Q: What chemical problem does this site on the ImmA/IrrE family metallo-endopeptidase pose?

A: It is rich in acidic side chains, with nonpolar ones scattered among them. A binder has to cover the greasy patches while finding partners for any charges it takes out of water. All structures and binding effects here are computed; none is measured.

Q: These are the sequences.

Target: MQIEILGTEYSIERKKISDDILLENKDGYCDSTTKSIVTCMLKPEYGSSVDVEPEEKRILRHEIIHGFLYESGLDANSNWGTDEELVDWIALQFPKMLKAFQKANCI

Starting binder: VKENTDPAVIDYLWRRIRDSERYRRRARGAEGNRLRLFVHIDGRYYYLYFERDPETGEFRPVAYRELQ

Predicted complex (target, then binder):
Amino acid sequence: MQIEILGTEYSIERKKISDDILLENKDGYCDSTTKSIVTCMLKPEYGSSVDVEPEEKRILRHEIIHGFLYESGLDANSNWGTDEELVDWIALQFPKMLKAFQKANCI
Amino acid sequence: VKENTDPAVIDYLWRRIRDSERYRRRARGAEGNRLRLFVHIDGRYYYLYFERDPETGEFRPVAYRELQ
């Protein structure tokens, strides 16, 4: 799958950990050199209460946000463009923010 | 800056994730003396903060924050 991020095309792939060693210690990544976004195929774990599909979607939003920050130059030229906490917050809240914007008729 | 240090909550969060292969891999691969995990437990999202014990090299949970 491919998406456009501020005029640059990025590939998006879901991969198993066995197929991508970079997923050994991260849930996903955005590679601005190759214009690649990769997310880990999560497995349900014993005792886990996390639904894997919503979690994979949140991770994908997280990586796409990094793509936007990089393509904007903010990851290099700001104090916050690589702030994982801000990126996590946006990734978590964006579906709710979208609903609020739509209700207010500003998108 | 507004991290909570209530040991009962930290222990609850830690017990829920300490056997997770997903999070154990993050800890094994982490460099430096601090680790932050973003975790989803019982419908809520938290940061769980860890510091590396200088004598054993093991990460220990020290604080948390709940996010919405």

Each design is compared with the parent, the best so far. Does D42N, in a binder loop, make it bind better?

A: No, it is predicted to bind worse. Binder D42 makes a backbone hydrogen bond with target S49, and with asparagine the complex cannot be modelled reliably. Aspartate may help shape the loop, though the contact alone does not explain the loss.

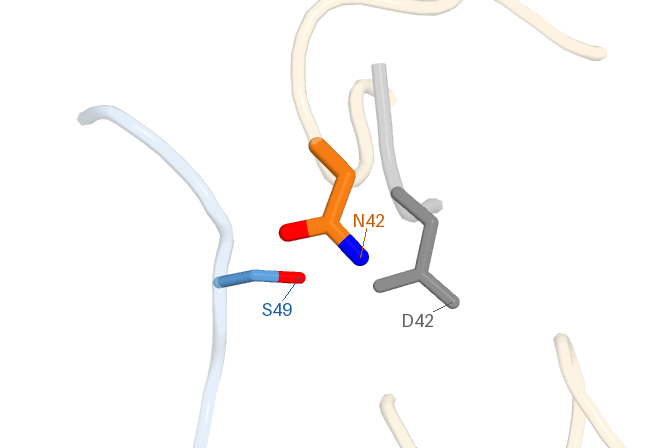
D42N near target S49, with the old side chain gray, the new one orange and target residues blue. Dashes in these pictures mark polar contacts in a single prediction; the description keeps to bonds found in a majority of the models.

Q: With Q68K, at the binder's C-terminus, is binding tightened or loosened?

A: Seemingly neither, in the prediction. Glutamine only grazes target Q93 and K96. The lysine design gains a backbone hydrogen bond with Q93 and a salt bridge from binder R26 to target D27, to no net benefit, so the parent stays.

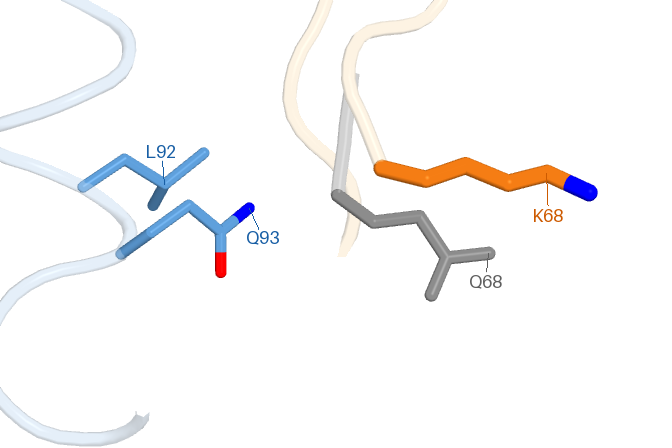
Q68K beside target L92 and Q93.

Q: Is the interaction likely to be reinforced by I10V, in the binder's first helix?

A: Yes, it is predicted to be reinforced, and this becomes the parent. Neither residue has lasting contact with the target. Elsewhere, binder R26 gains a salt bridge to target D27, and binder Q68 a backbone hydrogen bond with target W89. The smaller side chain may let the fold settle differently.

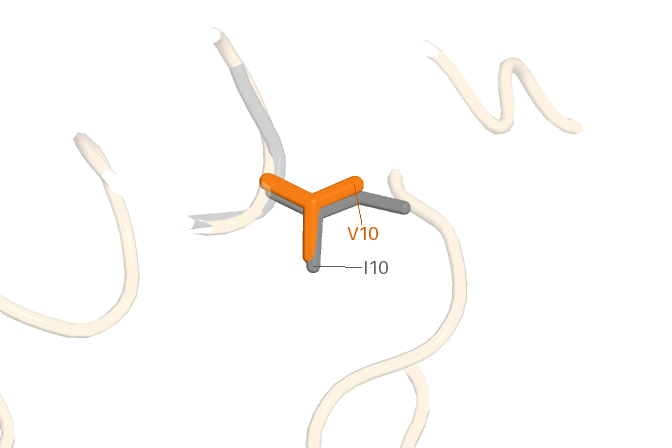
I10V, with no target residue close enough to draw.

Q: Does binding get worse or better with Y47W, on the binder's second strand?

A: Worse, the prediction says. Tyrosine lies against target E85 and D88 and hydrogen-bonds to D88, while tryptophan leaves the binder's placement uncertain. The larger ring lacks the hydroxyl and probably fits this acidic helix less well.

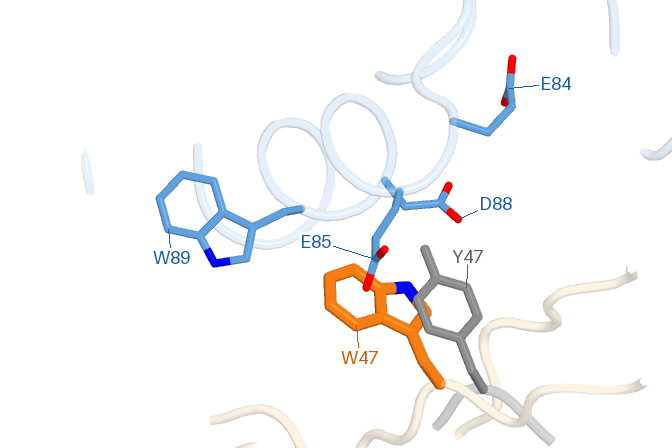
Y47W with target E84, E85, D88 and W89.

Q: Does I41L, on the binder's first strand, improve binding?

A: No, predicted binding falls. Both residues merely brush target S49, but binder L67 loses its packing on target D88 and W89, and binder Q68 its bond with W89. Strands tend to favor isoleucine's branching, so leucine may disturb the sheet.

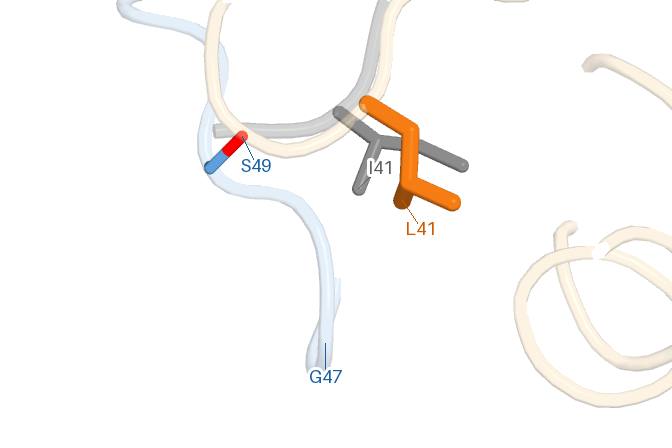
I41L near target G47 and S49.

Q: With H40Y, on the same strand, is binding tightened or loosened?

A: Greatly loosened, by the look of the model. Histidine rests against target V50, whereas tyrosine yields no dependable binding arrangement. The longer ring may be too large for the space.

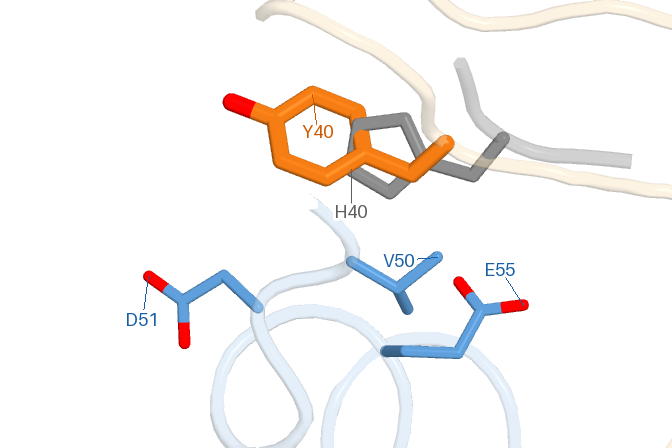
H40Y among target V50, D51 and E55.

Q: Is R25T, in the binder's second helix, likely to reinforce the interaction?

A: No, it is expected to undermine it. Arginine lies along target I17 and E24 and hydrogen-bonds to the E24 backbone. Threonine, apparently too short, only skims target E24 and N25. Binder R26 gains packing on target K26, but binder L67 and Q68 lose their hold around target W89.

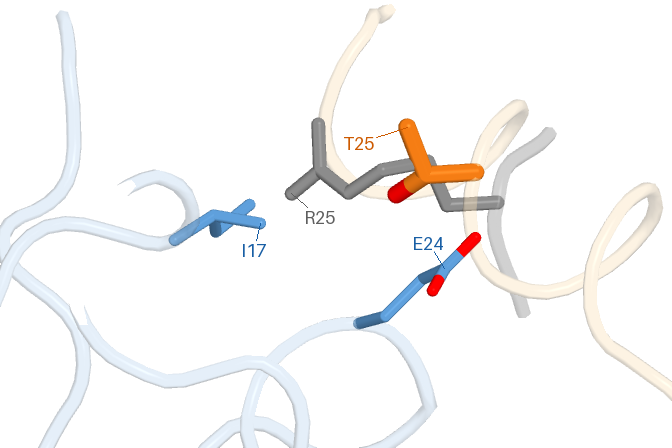
R25T beside target I17 and E24.

Q: Is binding worse or better with R26P, next along that helix?

A: Far worse, as modelled. Arginine packs against target N25, hydrogen-bonds to its backbone and pairs with target D27. With proline, no trustworthy complex emerges. Lacking a backbone NH, it probably distorts the helix as well as giving up those contacts.

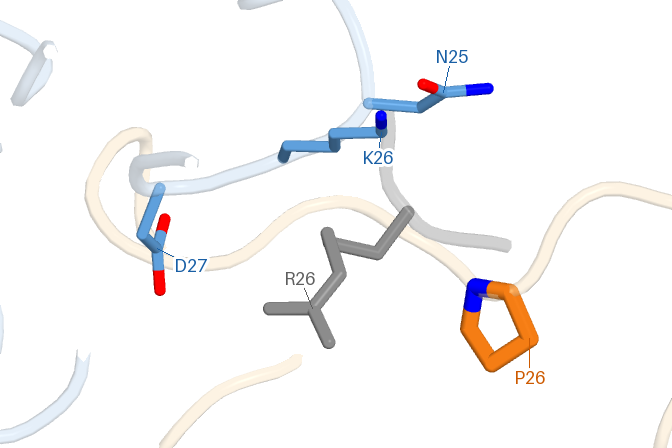
R26P laid onto the parent's pose, with target N25, K26 and D27.

Q: Does R22M, a turn earlier, make the binder bind better?

A: No, predicted binding drops. Arginine forms salt bridges with target D27 and E55, packs against L42 and E55, and has a backbone hydrogen bond with E45. Methionine leaves the docking unresolved. It offers length without charge, suggesting that charge matters here despite the nearby target R58.

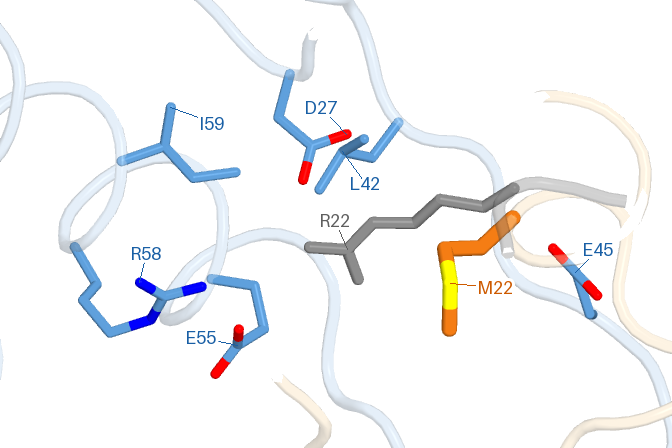
R22M among target D27, L42, E45, E55 and R58.

Q: With L67R, in the binder's tail, is binding tightened or loosened?

A: Loosened, according to the prediction. Leucine nestles against target D88 and W89, and arginine trades that for a salt bridge with target E85. An ion pair competing with water may be worth less than covering the tryptophan.

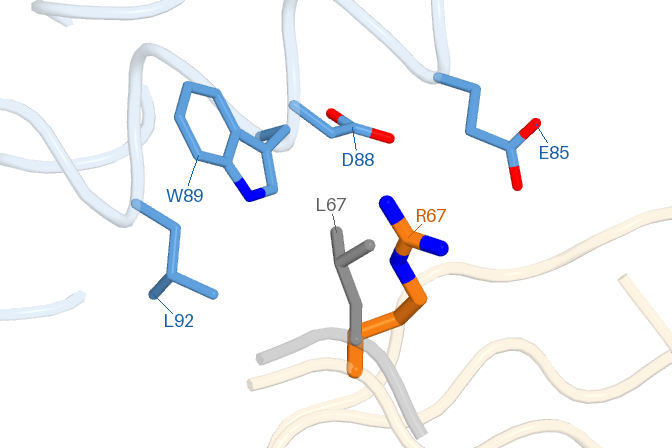
L67R with target E85, D88, W89 and L92.

Q: Is the interaction likely to be reinforced by L67V?

A: No, it is likely undermined in the model. Valine gives up leucine's packing and makes only glancing contact with target W89 and L92. Together with the arginine result, this suggests the position needs both nonpolar character and reach.

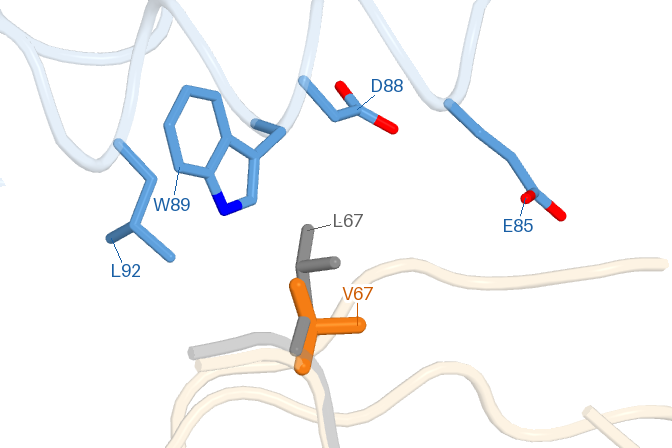
L67V with target E85, D88, W89 and L92.

Q: Does binding get worse or better with R26E?

A: Much worse, by prediction. Arginine's contacts with target N25 and D27 give way to a complex too uncertain to interpret. Glutamate would bring a negative charge close to D27, so repulsion is a plausible cause.

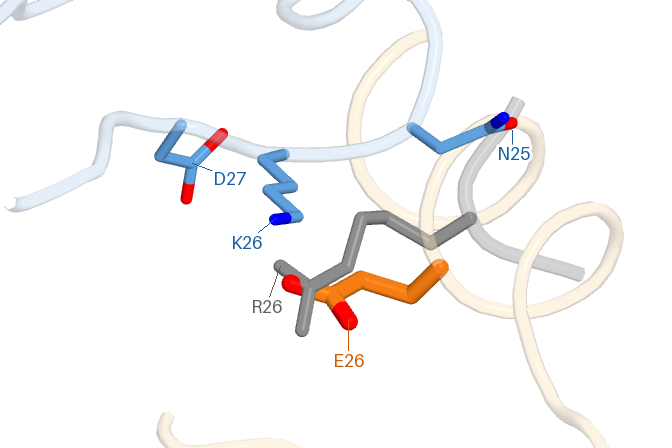
R26E facing target N25, K26 and D27.

Q: Does H40N make the binder bind better?

A: Yes, predicted binding goes up, and this is the new parent. Asparagine keeps histidine's packing on target V50 and adds a hydrogen bond to target E55. Binder Y45 also gains packing on E55 and a hydrogen bond to target R58. A compact amide seems to fit where tyrosine does not.

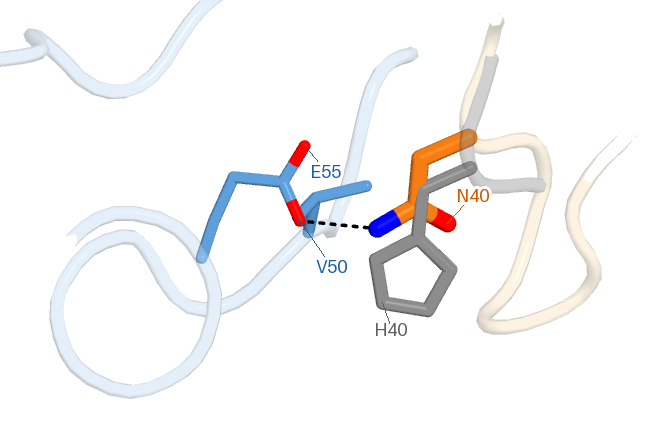
H40N beside target V50 and E55.

Q: With E21Q, early in the binder's second helix, is binding tightened or loosened?

A: Neither, as far as the model shows, so the parent stays. The backbone hydrogen bond with target E45 fades to a light touch. Removing a negative charge beside that glutamate brings no evident gain.

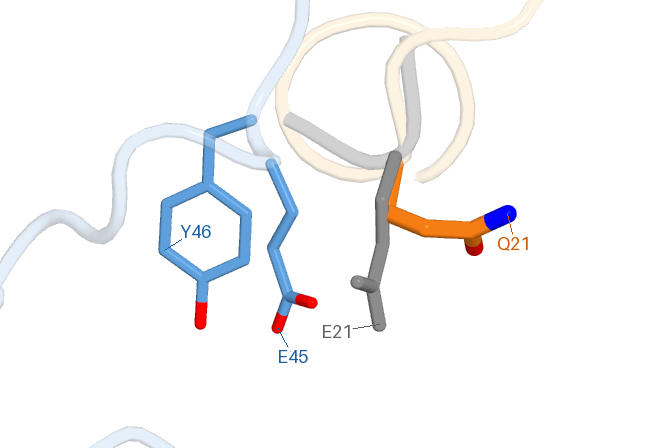
E21Q near target E45 and Y46.

Q: Is E21R likely to reinforce the interaction?

A: No, predicted binding is left about as it is, and the edit is not kept. The backbone bond with target E45 persists. Binder R26 gains packing on target K26, while binder R25 loses its bond to the target E24 backbone. With acidic, neutral and basic residues faring alike, charge seems unimportant here.

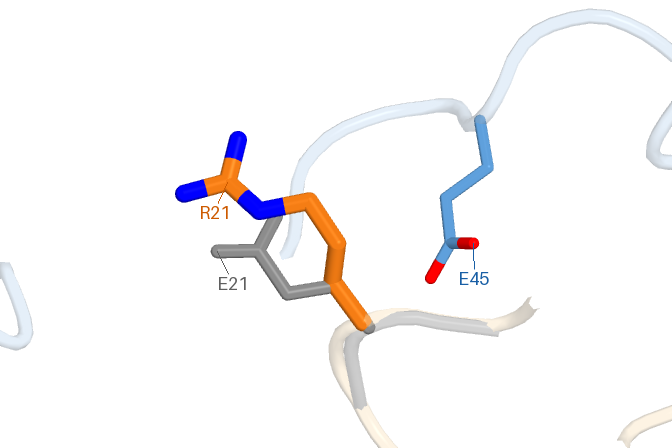
E21R beside target E45.

Q: Is binding worse or better with N40R?

A: Worse, most likely, going by the model. Asparagine's contacts with target V50 and E55 give way to faint ones from S48 to E55. Binder R16 gains a bond to the target G47 backbone, but binder D42 loses target S49, and binder Y45 loses its packing on E55 and bond to R58. As with tyrosine, size may be the obstacle.

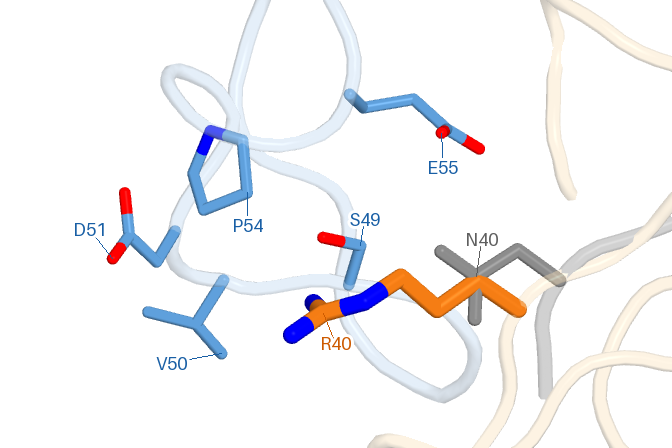
N40R among target S49, V50, D51, P54 and E55.

Q: Does R26L make the binder bind better?

A: Yes, predicted binding rises greatly, making this the parent. Arginine's packing on target N25 and salt bridge to D27 are replaced by leucine packing against target K26 and D27. Binder R25 takes over the D27 salt bridge and bonds to the target backbone at L23 and K26 instead of E24. Binder R36 loses its salt bridge to target E85.

Leucine suits a helix, unlike proline, and brings no charge to D27, unlike glutamate. It may also free D27 for the neighboring arginine.

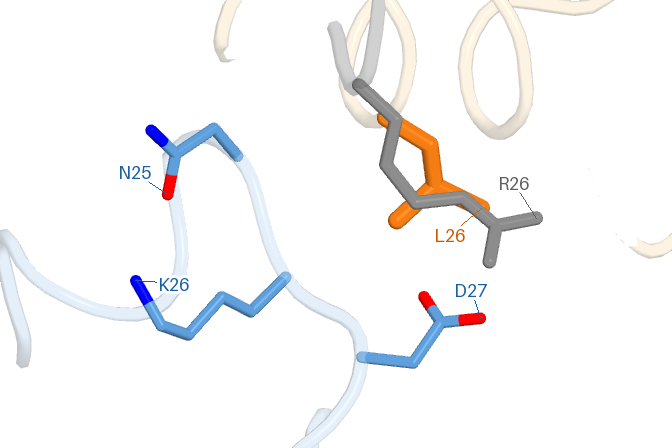
R26L against target N25, K26 and D27.

Q: With R25W, is binding tightened or loosened?

A: Sharply loosened, in the prediction. Arginine now packs on target I17 and E24 besides bonding to L23, K26 and D27, and tryptophan gives no credible bound arrangement. Like threonine, it presumably cannot match a long, flexible chain tipped with charged hydrogen-bond donors.

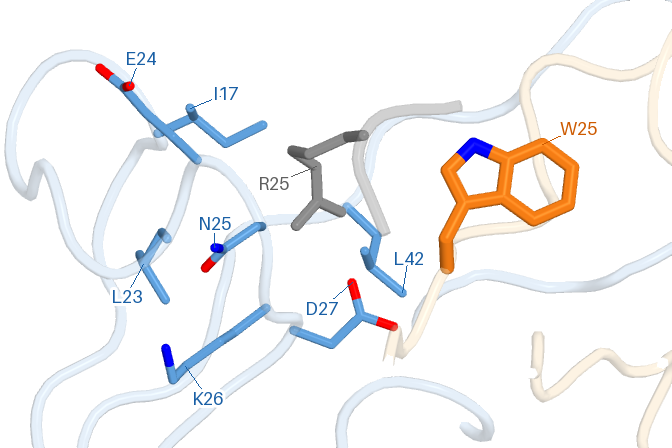
R25W laid onto the parent's pose, with target I17, L23, E24, K26 and D27.

Q: Is the interaction likely to be reinforced by R28I, further along the binder's helix?

A: No, it is predicted to be undermined. Arginine is only in passing contact with target E24 and N25. The isoleucine design adds backbone hydrogen bonds with target N25 and, through binder D42 and Q68, with target S49 and Q93. These gains leave the decline unexplained.

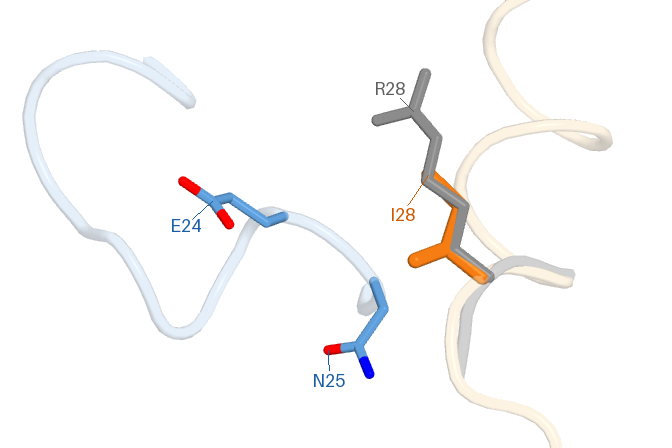
R28I near target E24 and N25.

Q: Which design is best overall?

A: The one carrying I10V, H40N and R26L. It is predicted to bind far better than the start, with a confidently modelled interface.

Final binder: VKENTDPAVVDYLWRRIRDSERYRRLARGAEGNRLRLFVNIDGRYYYLYFERDPETGEFRPVAYRELQ

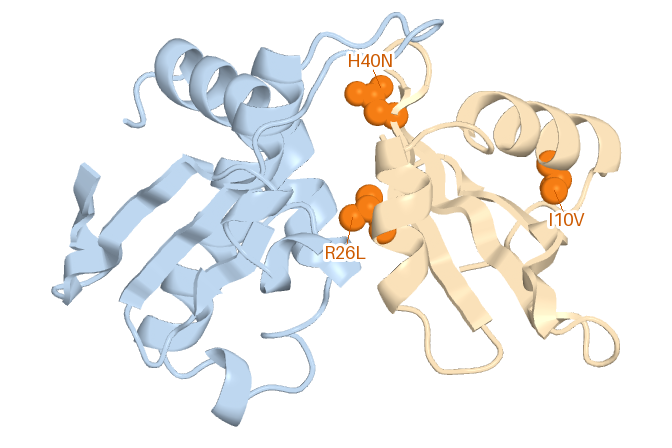
The final complex, with the target pale blue, the binder pale orange and the side chains that differ from the start as orange spheres.

Q: What does this target want from a binder?

A: On the binder's second helix, the predictions favor arginine at 22 and 25, pairing with target D27 and, from 22, with E55. Beside them they favor leucine at 26 against target K26 and D27. On the sheet, they favor a compact amide at 40 for target V50 and E55, and tyrosine at 47 for target D88. Aspartate at 42 meets target S49, and leucine at 67 covers target W89. Binder F38, Y45 and R65 also contribute contacts, though no edit tests them.

The predictions also prefer V10, R28 and I41 in the binder, despite little direct contact, while 21 and 68 tolerate the changes tried. They disfavor bulk at 40, tryptophan at 47, proline or glutamate at 26, and giving up R22, R25 or L67. Acidic as the site is, they favor positive charge only in particular places: at 26, 40 and 67, an uncharged side chain does better than arginine.